Designing a minibinder for riboflavin kinase

A glutamate sits among the strands of the site considered here, an acidic side chain in company with valines, leucines and a histidine. It belongs to riboflavin kinase from Rhizobiaceae, the target for a helical binder of 77 residues. All structures and binding outcomes below are computed predictions, and none comes from an assay.

The target sequence, which may be one domain of the protein: MDEAALLLGYRFSVRHTVIAGRQLGRELGFPTANMKLCARTPLRNGVYAVRLRRADGRIYDGVASLGLRPTIEDDGIQLLETHIFDFSADLYGEACTVSFFDFIRDEQKFDGLDALVLAISRDQDHARSRLRSVEPVSNLDAAMNF

The starting binder: GSEELKKFAKKKRKELEEALEKGDEKEIDKIMSEIVKELKKHPEEYKEFKRLAKAAKFISGMYGVQFFIEFLKMLER

Each variant makes one swap in the template, meaning the best design so far. The first template is the starting binder, which has no reliably modelled position on the target, so its residues have no contacts we can assign.

True or false: D29Q, which removes a negative charge from the binder's second helix, would boost predicted affinity. False; it stays about level, and the binder's placement remains uncertain.

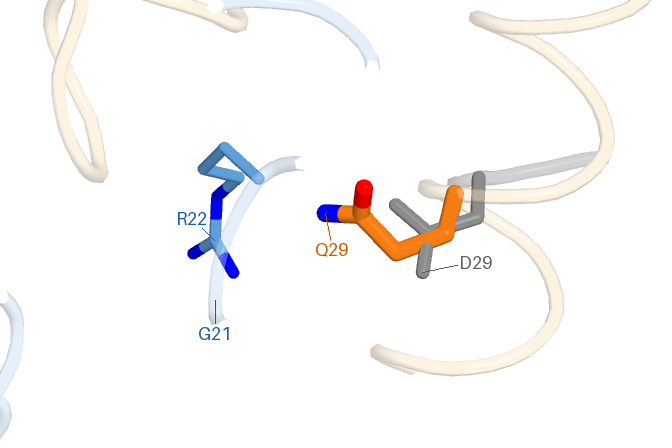
D29Q beside target G21 and R22, with the old side chain gray, the new one orange and the target's residues blue. Here and below, any dashes link polar atoms that lie close in one sampled model; the description keeps to bonds found in a majority of the models.

Is predicted binding preserved, improved or reduced following F58H, in the binder's loop between its third and fourth helices? Preserved. The more polar ring brings no dependable docking.

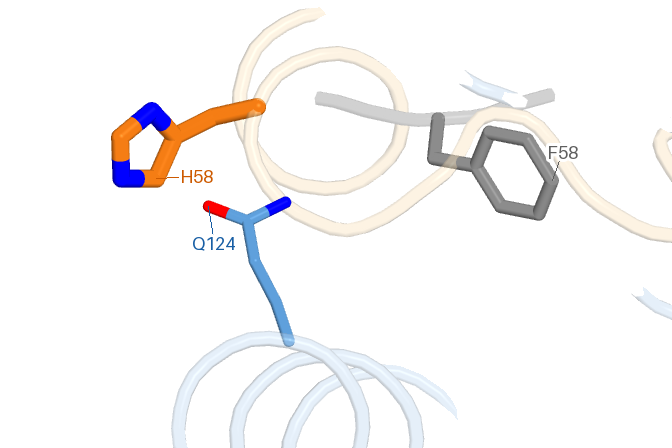
F58H with target Q124, the old binder laid onto the new pose.

Does K54A, which trims a lysine in the binder's third helix, leave the target bound more firmly in the model? No, about as firmly, and still in no definite orientation.

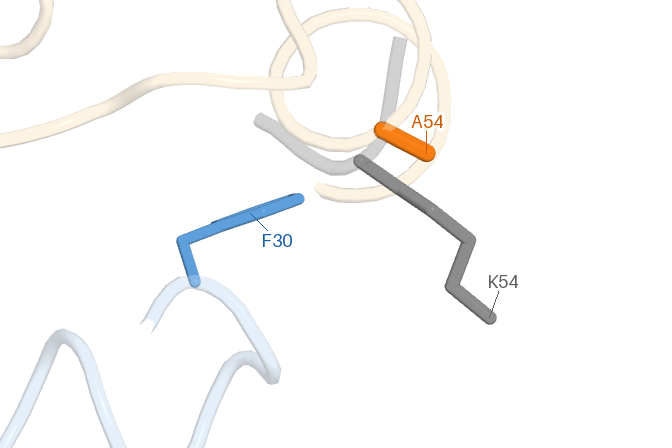
K54A with target F30.

True or false: Y63T, replacing a large ring in the binder's fourth helix, would raise computed affinity. False; it holds roughly steady, with the complex unresolved.

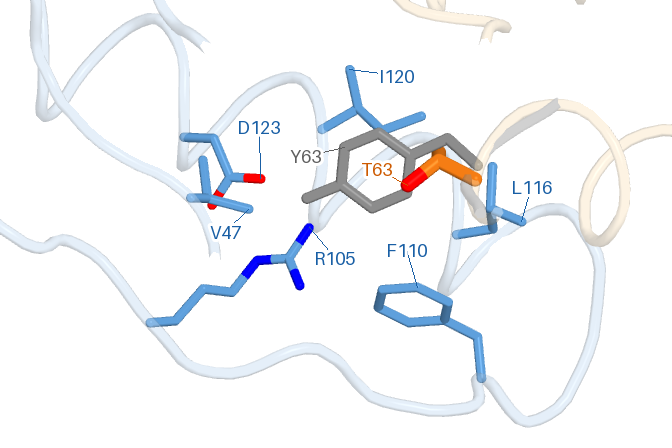
Y63T with target V47, R105, F110, L116, I120 and D123.

Is modelled binding preserved, improved or reduced after I28T puts a small polar residue in the binder's second helix? Preserved, with no trustworthy contacts to interpret.

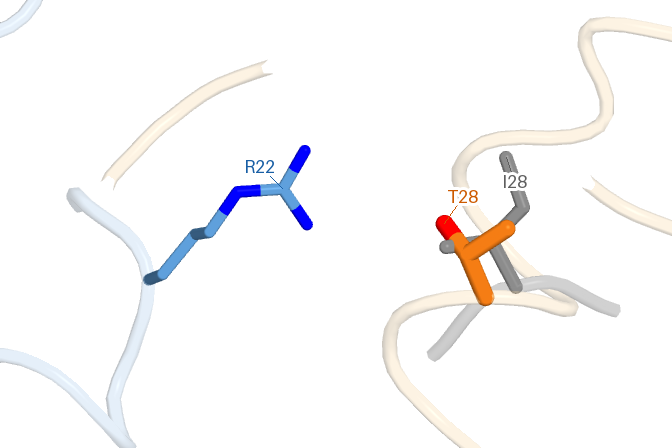
I28T with target R22.

I'm curious whether I59L, which shifts a side-chain branch in the binder's loop, gives a firmer predicted hold. No, much the same, and the binder has yet to settle.

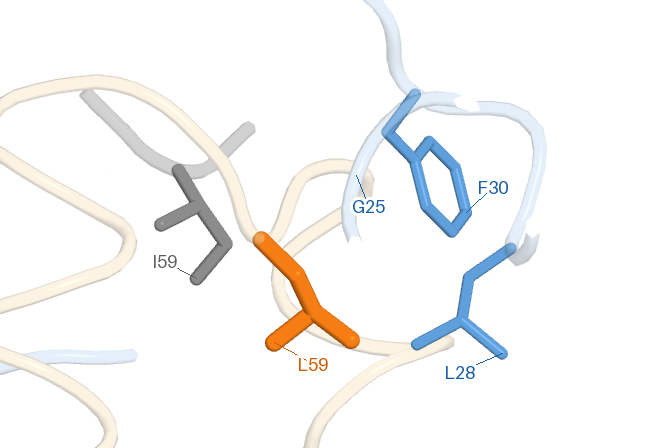
I59L with target G25, L28 and F30.

True or false: I28W, adding bulk to the binder's second helix, would boost expected affinity. False; it stays level. Tryptophan defines the interface no better than threonine does.

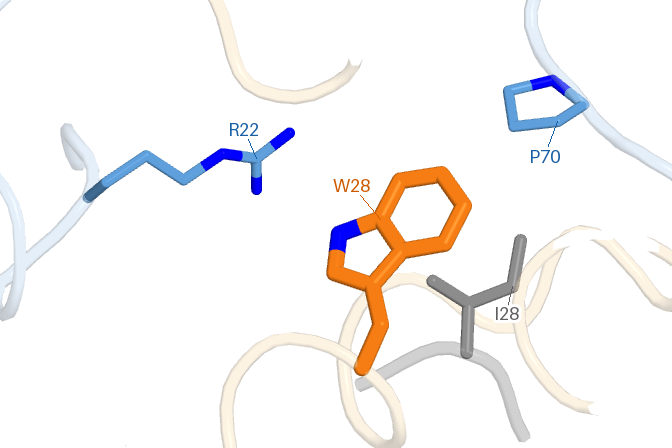
I28W with target R22 and P70.

Is predicted binding preserved, improved or reduced when I59V shortens the binder's loop isoleucine? Preserved, again without a credible placement.

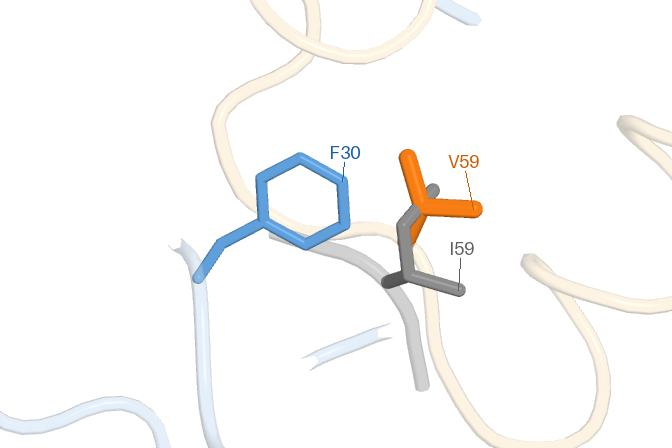
I59V with target F30.

Would L20T, in the binder's first helix, hold the target more firmly in the model? No, about as firmly. The starting binder remains the template. Since neither it nor these variants dock reliably, the ties say little about what each position tolerates in a formed interface.

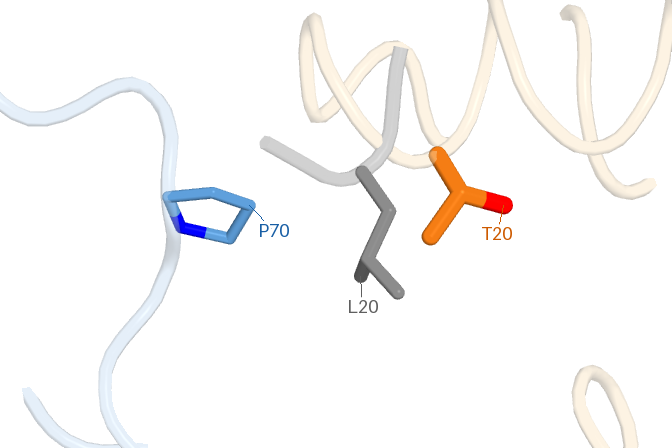
L20T with target P70.

True or false: E70L, exchanging an acid in the binder's fourth helix for a hydrophobic residue, would boost predicted affinity. True, and by a large margin. The binder now docks convincingly, with L70 against target F110, G112, L113 and L116. This patch is greasy, so the likely explanation is that leucine can be buried where a charged glutamate would pay heavily for shedding water. This variant becomes the template.

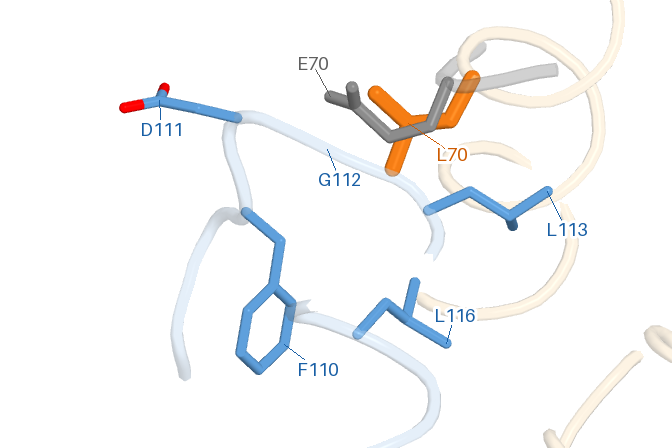
E70L with target F110, D111, G112, L113 and L116.

Binder I28 rests on target P70 in this template. Is computed binding preserved, improved or reduced following I28Y? Greatly reduced. The tyrosine leaves P70 to lie against target R22 and hydrogen-bond with it, while binder K50 loses target L28 and binder K57 trades target H83 and I120 for Q124. The bulky ring probably displaces the docked binder, a cost the earlier tryptophan could not reveal without a settled interface.

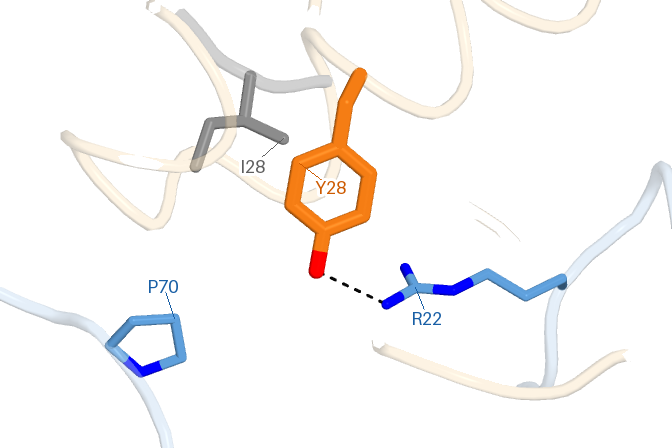
I28Y with target R22 and P70.

In the binder's loop, S60 hydrogen-bonds to target N34 and to E81, the strand glutamate, and its backbone bonds to R22 and E81. I'm curious whether S60A leaves the target bound more firmly in the prediction. No, less firmly. Alanine still touches E81, but the hydrogen bonds are gone, even those of the backbone. This polar spot seems to need a side chain that can hydrogen-bond and so steady the loop.

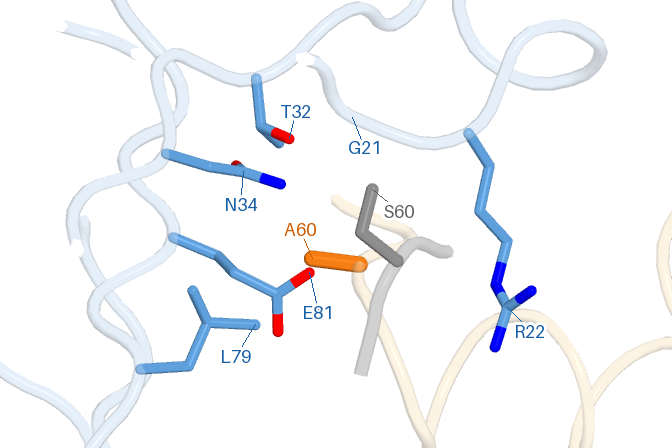
S60A with target G21, R22, T32, N34, L79 and E81.

The binder's F58 nestles against target V63, A64, S65, E81 and I120. True or false: F58N would increase modelled affinity. False; it falls sharply. Asparagine touches only target H83, and the binder's second helix loses contacts with target P70, T71 and E27. The phenyl ring appears to anchor the loop on the strands, filling space that a small amide cannot. The earlier tie for histidine came before there was reliable docking to lose.

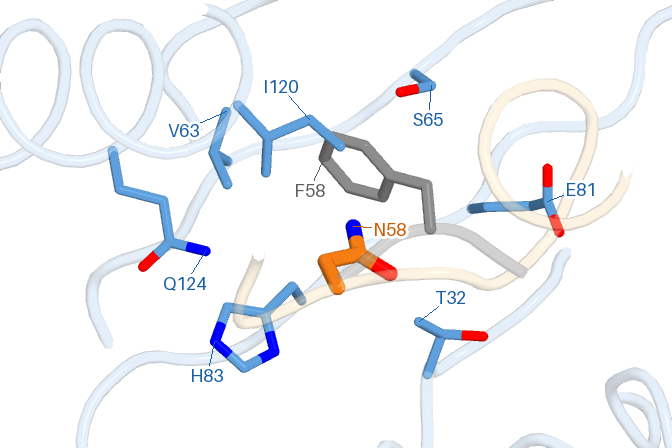
F58N with target T32, V63, S65, E81, H83, I120 and Q124.

Binder L70 covers target F110, G112, L113 and L116. Is predicted binding preserved, improved or reduced following L70F? Much reduced. Phenylalanine keeps those neighbors and adds D111, yet distant salt bridges break, binder E25 with target R69 and binder K40 with target E27, though E25 finds R22 instead. The local contacts alone do not explain the drop. Perhaps the larger, rigid ring tilts the binder, so the patch needs the right shape as well as a hydrophobic residue.

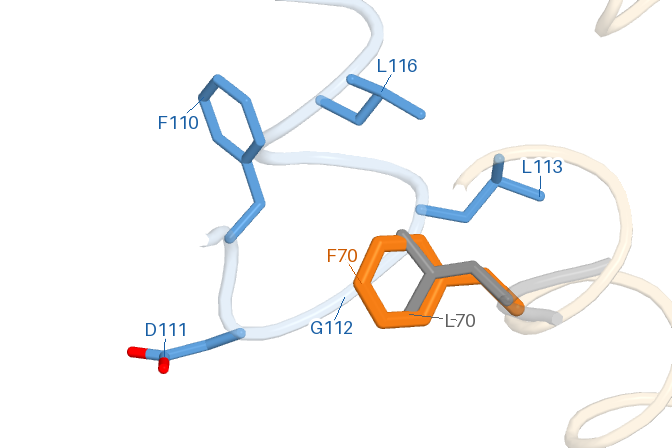
L70F with target F110, D111, G112, L113 and L116.

On the binder's fourth helix, Q66 hydrogen-bonds to the backbone of target Q108 and F110 and leans on K109. Does Q66L give a firmer computed hold than the template has? No, a far weaker one. Leucine meets F110 and L116 but cannot make those bonds. Even beside a greasy patch, the target loop's backbone presumably needs a polar partner.

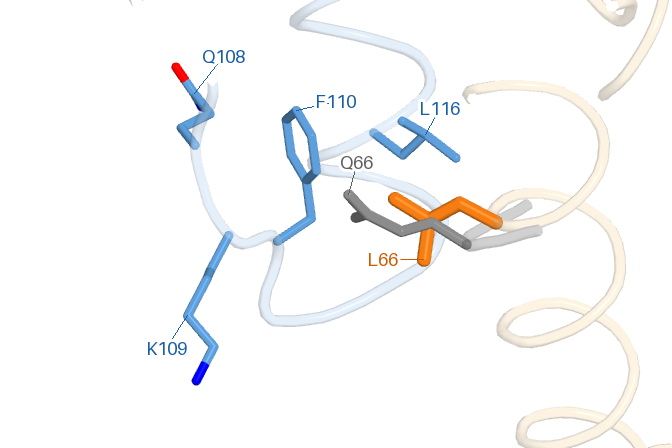
Q66L with target Q108, K109, F110 and L116.

The template still has binder S60, hydrogen-bonded to target R22, N34 and E81. True or false: S60D would boost predicted affinity. True, it goes up. Aspartate keeps the backbone bonds and a bond to N34, and adds hydrogen bonds to target T32 and the R22 backbone, along with a salt bridge to R22. These gains apparently outweigh placing a negative charge near E81, and they fit the need for hydrogen bonding that alanine suggests. The template now carries E70L and S60D.

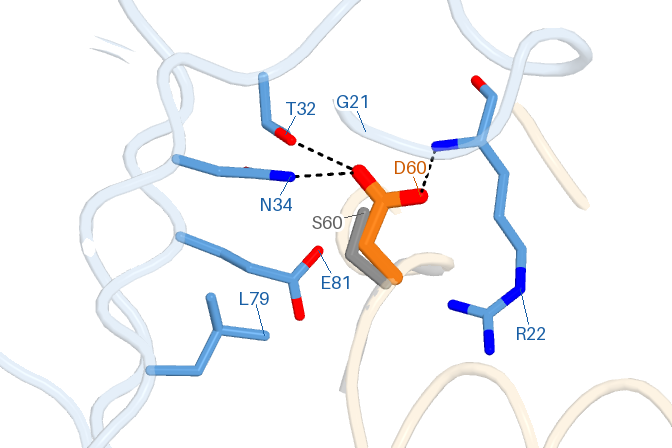
S60D with target G21, R22, T32, N34, L79 and E81.

Binder M62, at the start of the fourth helix, lies against target P70. Is expected binding preserved, improved or reduced following M62P? Reduced. Proline only grazes target L68 and E107, and binder E25 also loses touch with P70. The short ring probably cannot match methionine's reach, and it may constrain the backbone too.

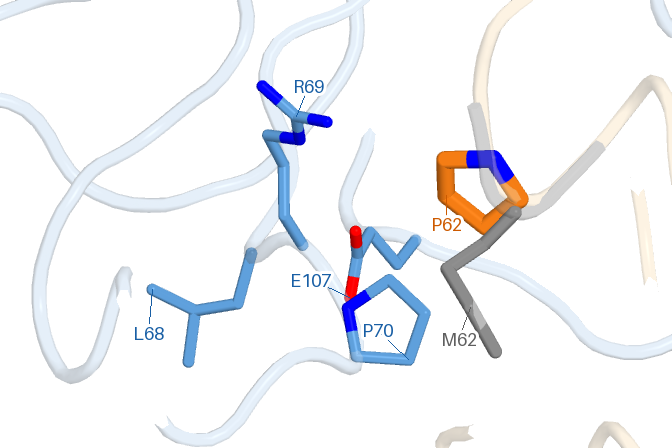
M62P with target L68, R69, P70 and E107.

The binder's loop residue K57 contacts target H83 and I120. I'm curious whether K57I leaves the target bound more firmly in the model. Yes, more firmly. Isoleucine keeps both neighbors and adds Q124. Lysine makes no salt bridge here, so a nonpolar side chain likely supplies the packing without the cost of partly burying a charge. The swap is kept.

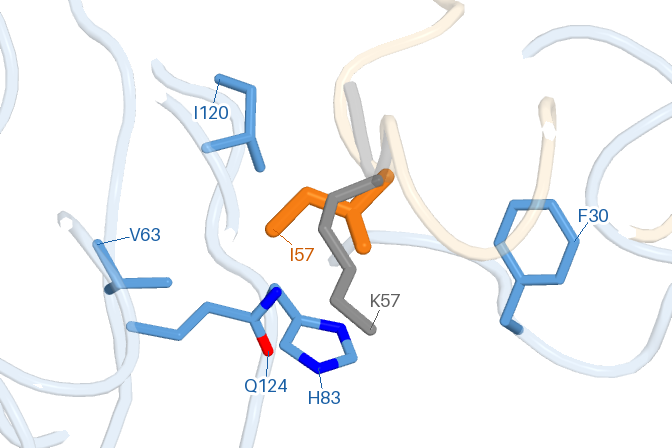
K57I with target F30, V63, H83, I120 and Q124.

The best design overall combines E70L, S60D and K57I. It is predicted to bind far better than the starting binder, through a well-defined interface.

Its sequence: GSEELKKFAKKKRKELEEALEKGDEKEIDKIMSEIVKELKKHPEEYKEFKRLAKAAIFIDGMYGVQFFILFLKMLER

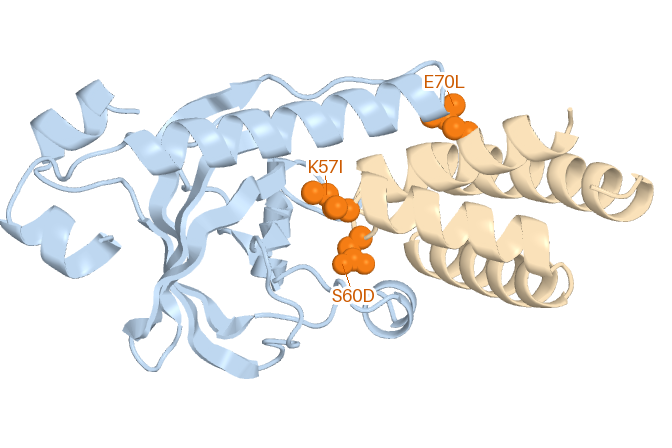
The final complex, with the target pale blue, the binder pale orange and the side chains that differ from the start as orange spheres.

The predictions favor an interface carried by the binder's loop and fourth helix. In the loop, they favor isoleucine at 57 against target H83, I120 and Q124, phenylalanine at 58 on the strands, and aspartate at 60 to hydrogen-bond with target R22, T32 and N34. In the final model the backbone of binder residues 59 to 61 bonds to target E81, and the salt bridge to R22 comes from binder D29 rather than D60.

On the fourth helix, they favor leucine at 70 for the patch around target F110, L113 and L116, and glutamine at 66 for the backbone beside it. Binder M62 and, from the second helix, I28 supply nonpolar contact with target P70.

The predictions argue against glutamate or phenylalanine at binder position 70, tyrosine at 28, asparagine at 58 and proline at 62, and against removing the hydrogen-bonding groups at 60 or 66. They favor hydrophobic side chains sized to their patches, with polar partners kept wherever the target presents backbone or polar groups.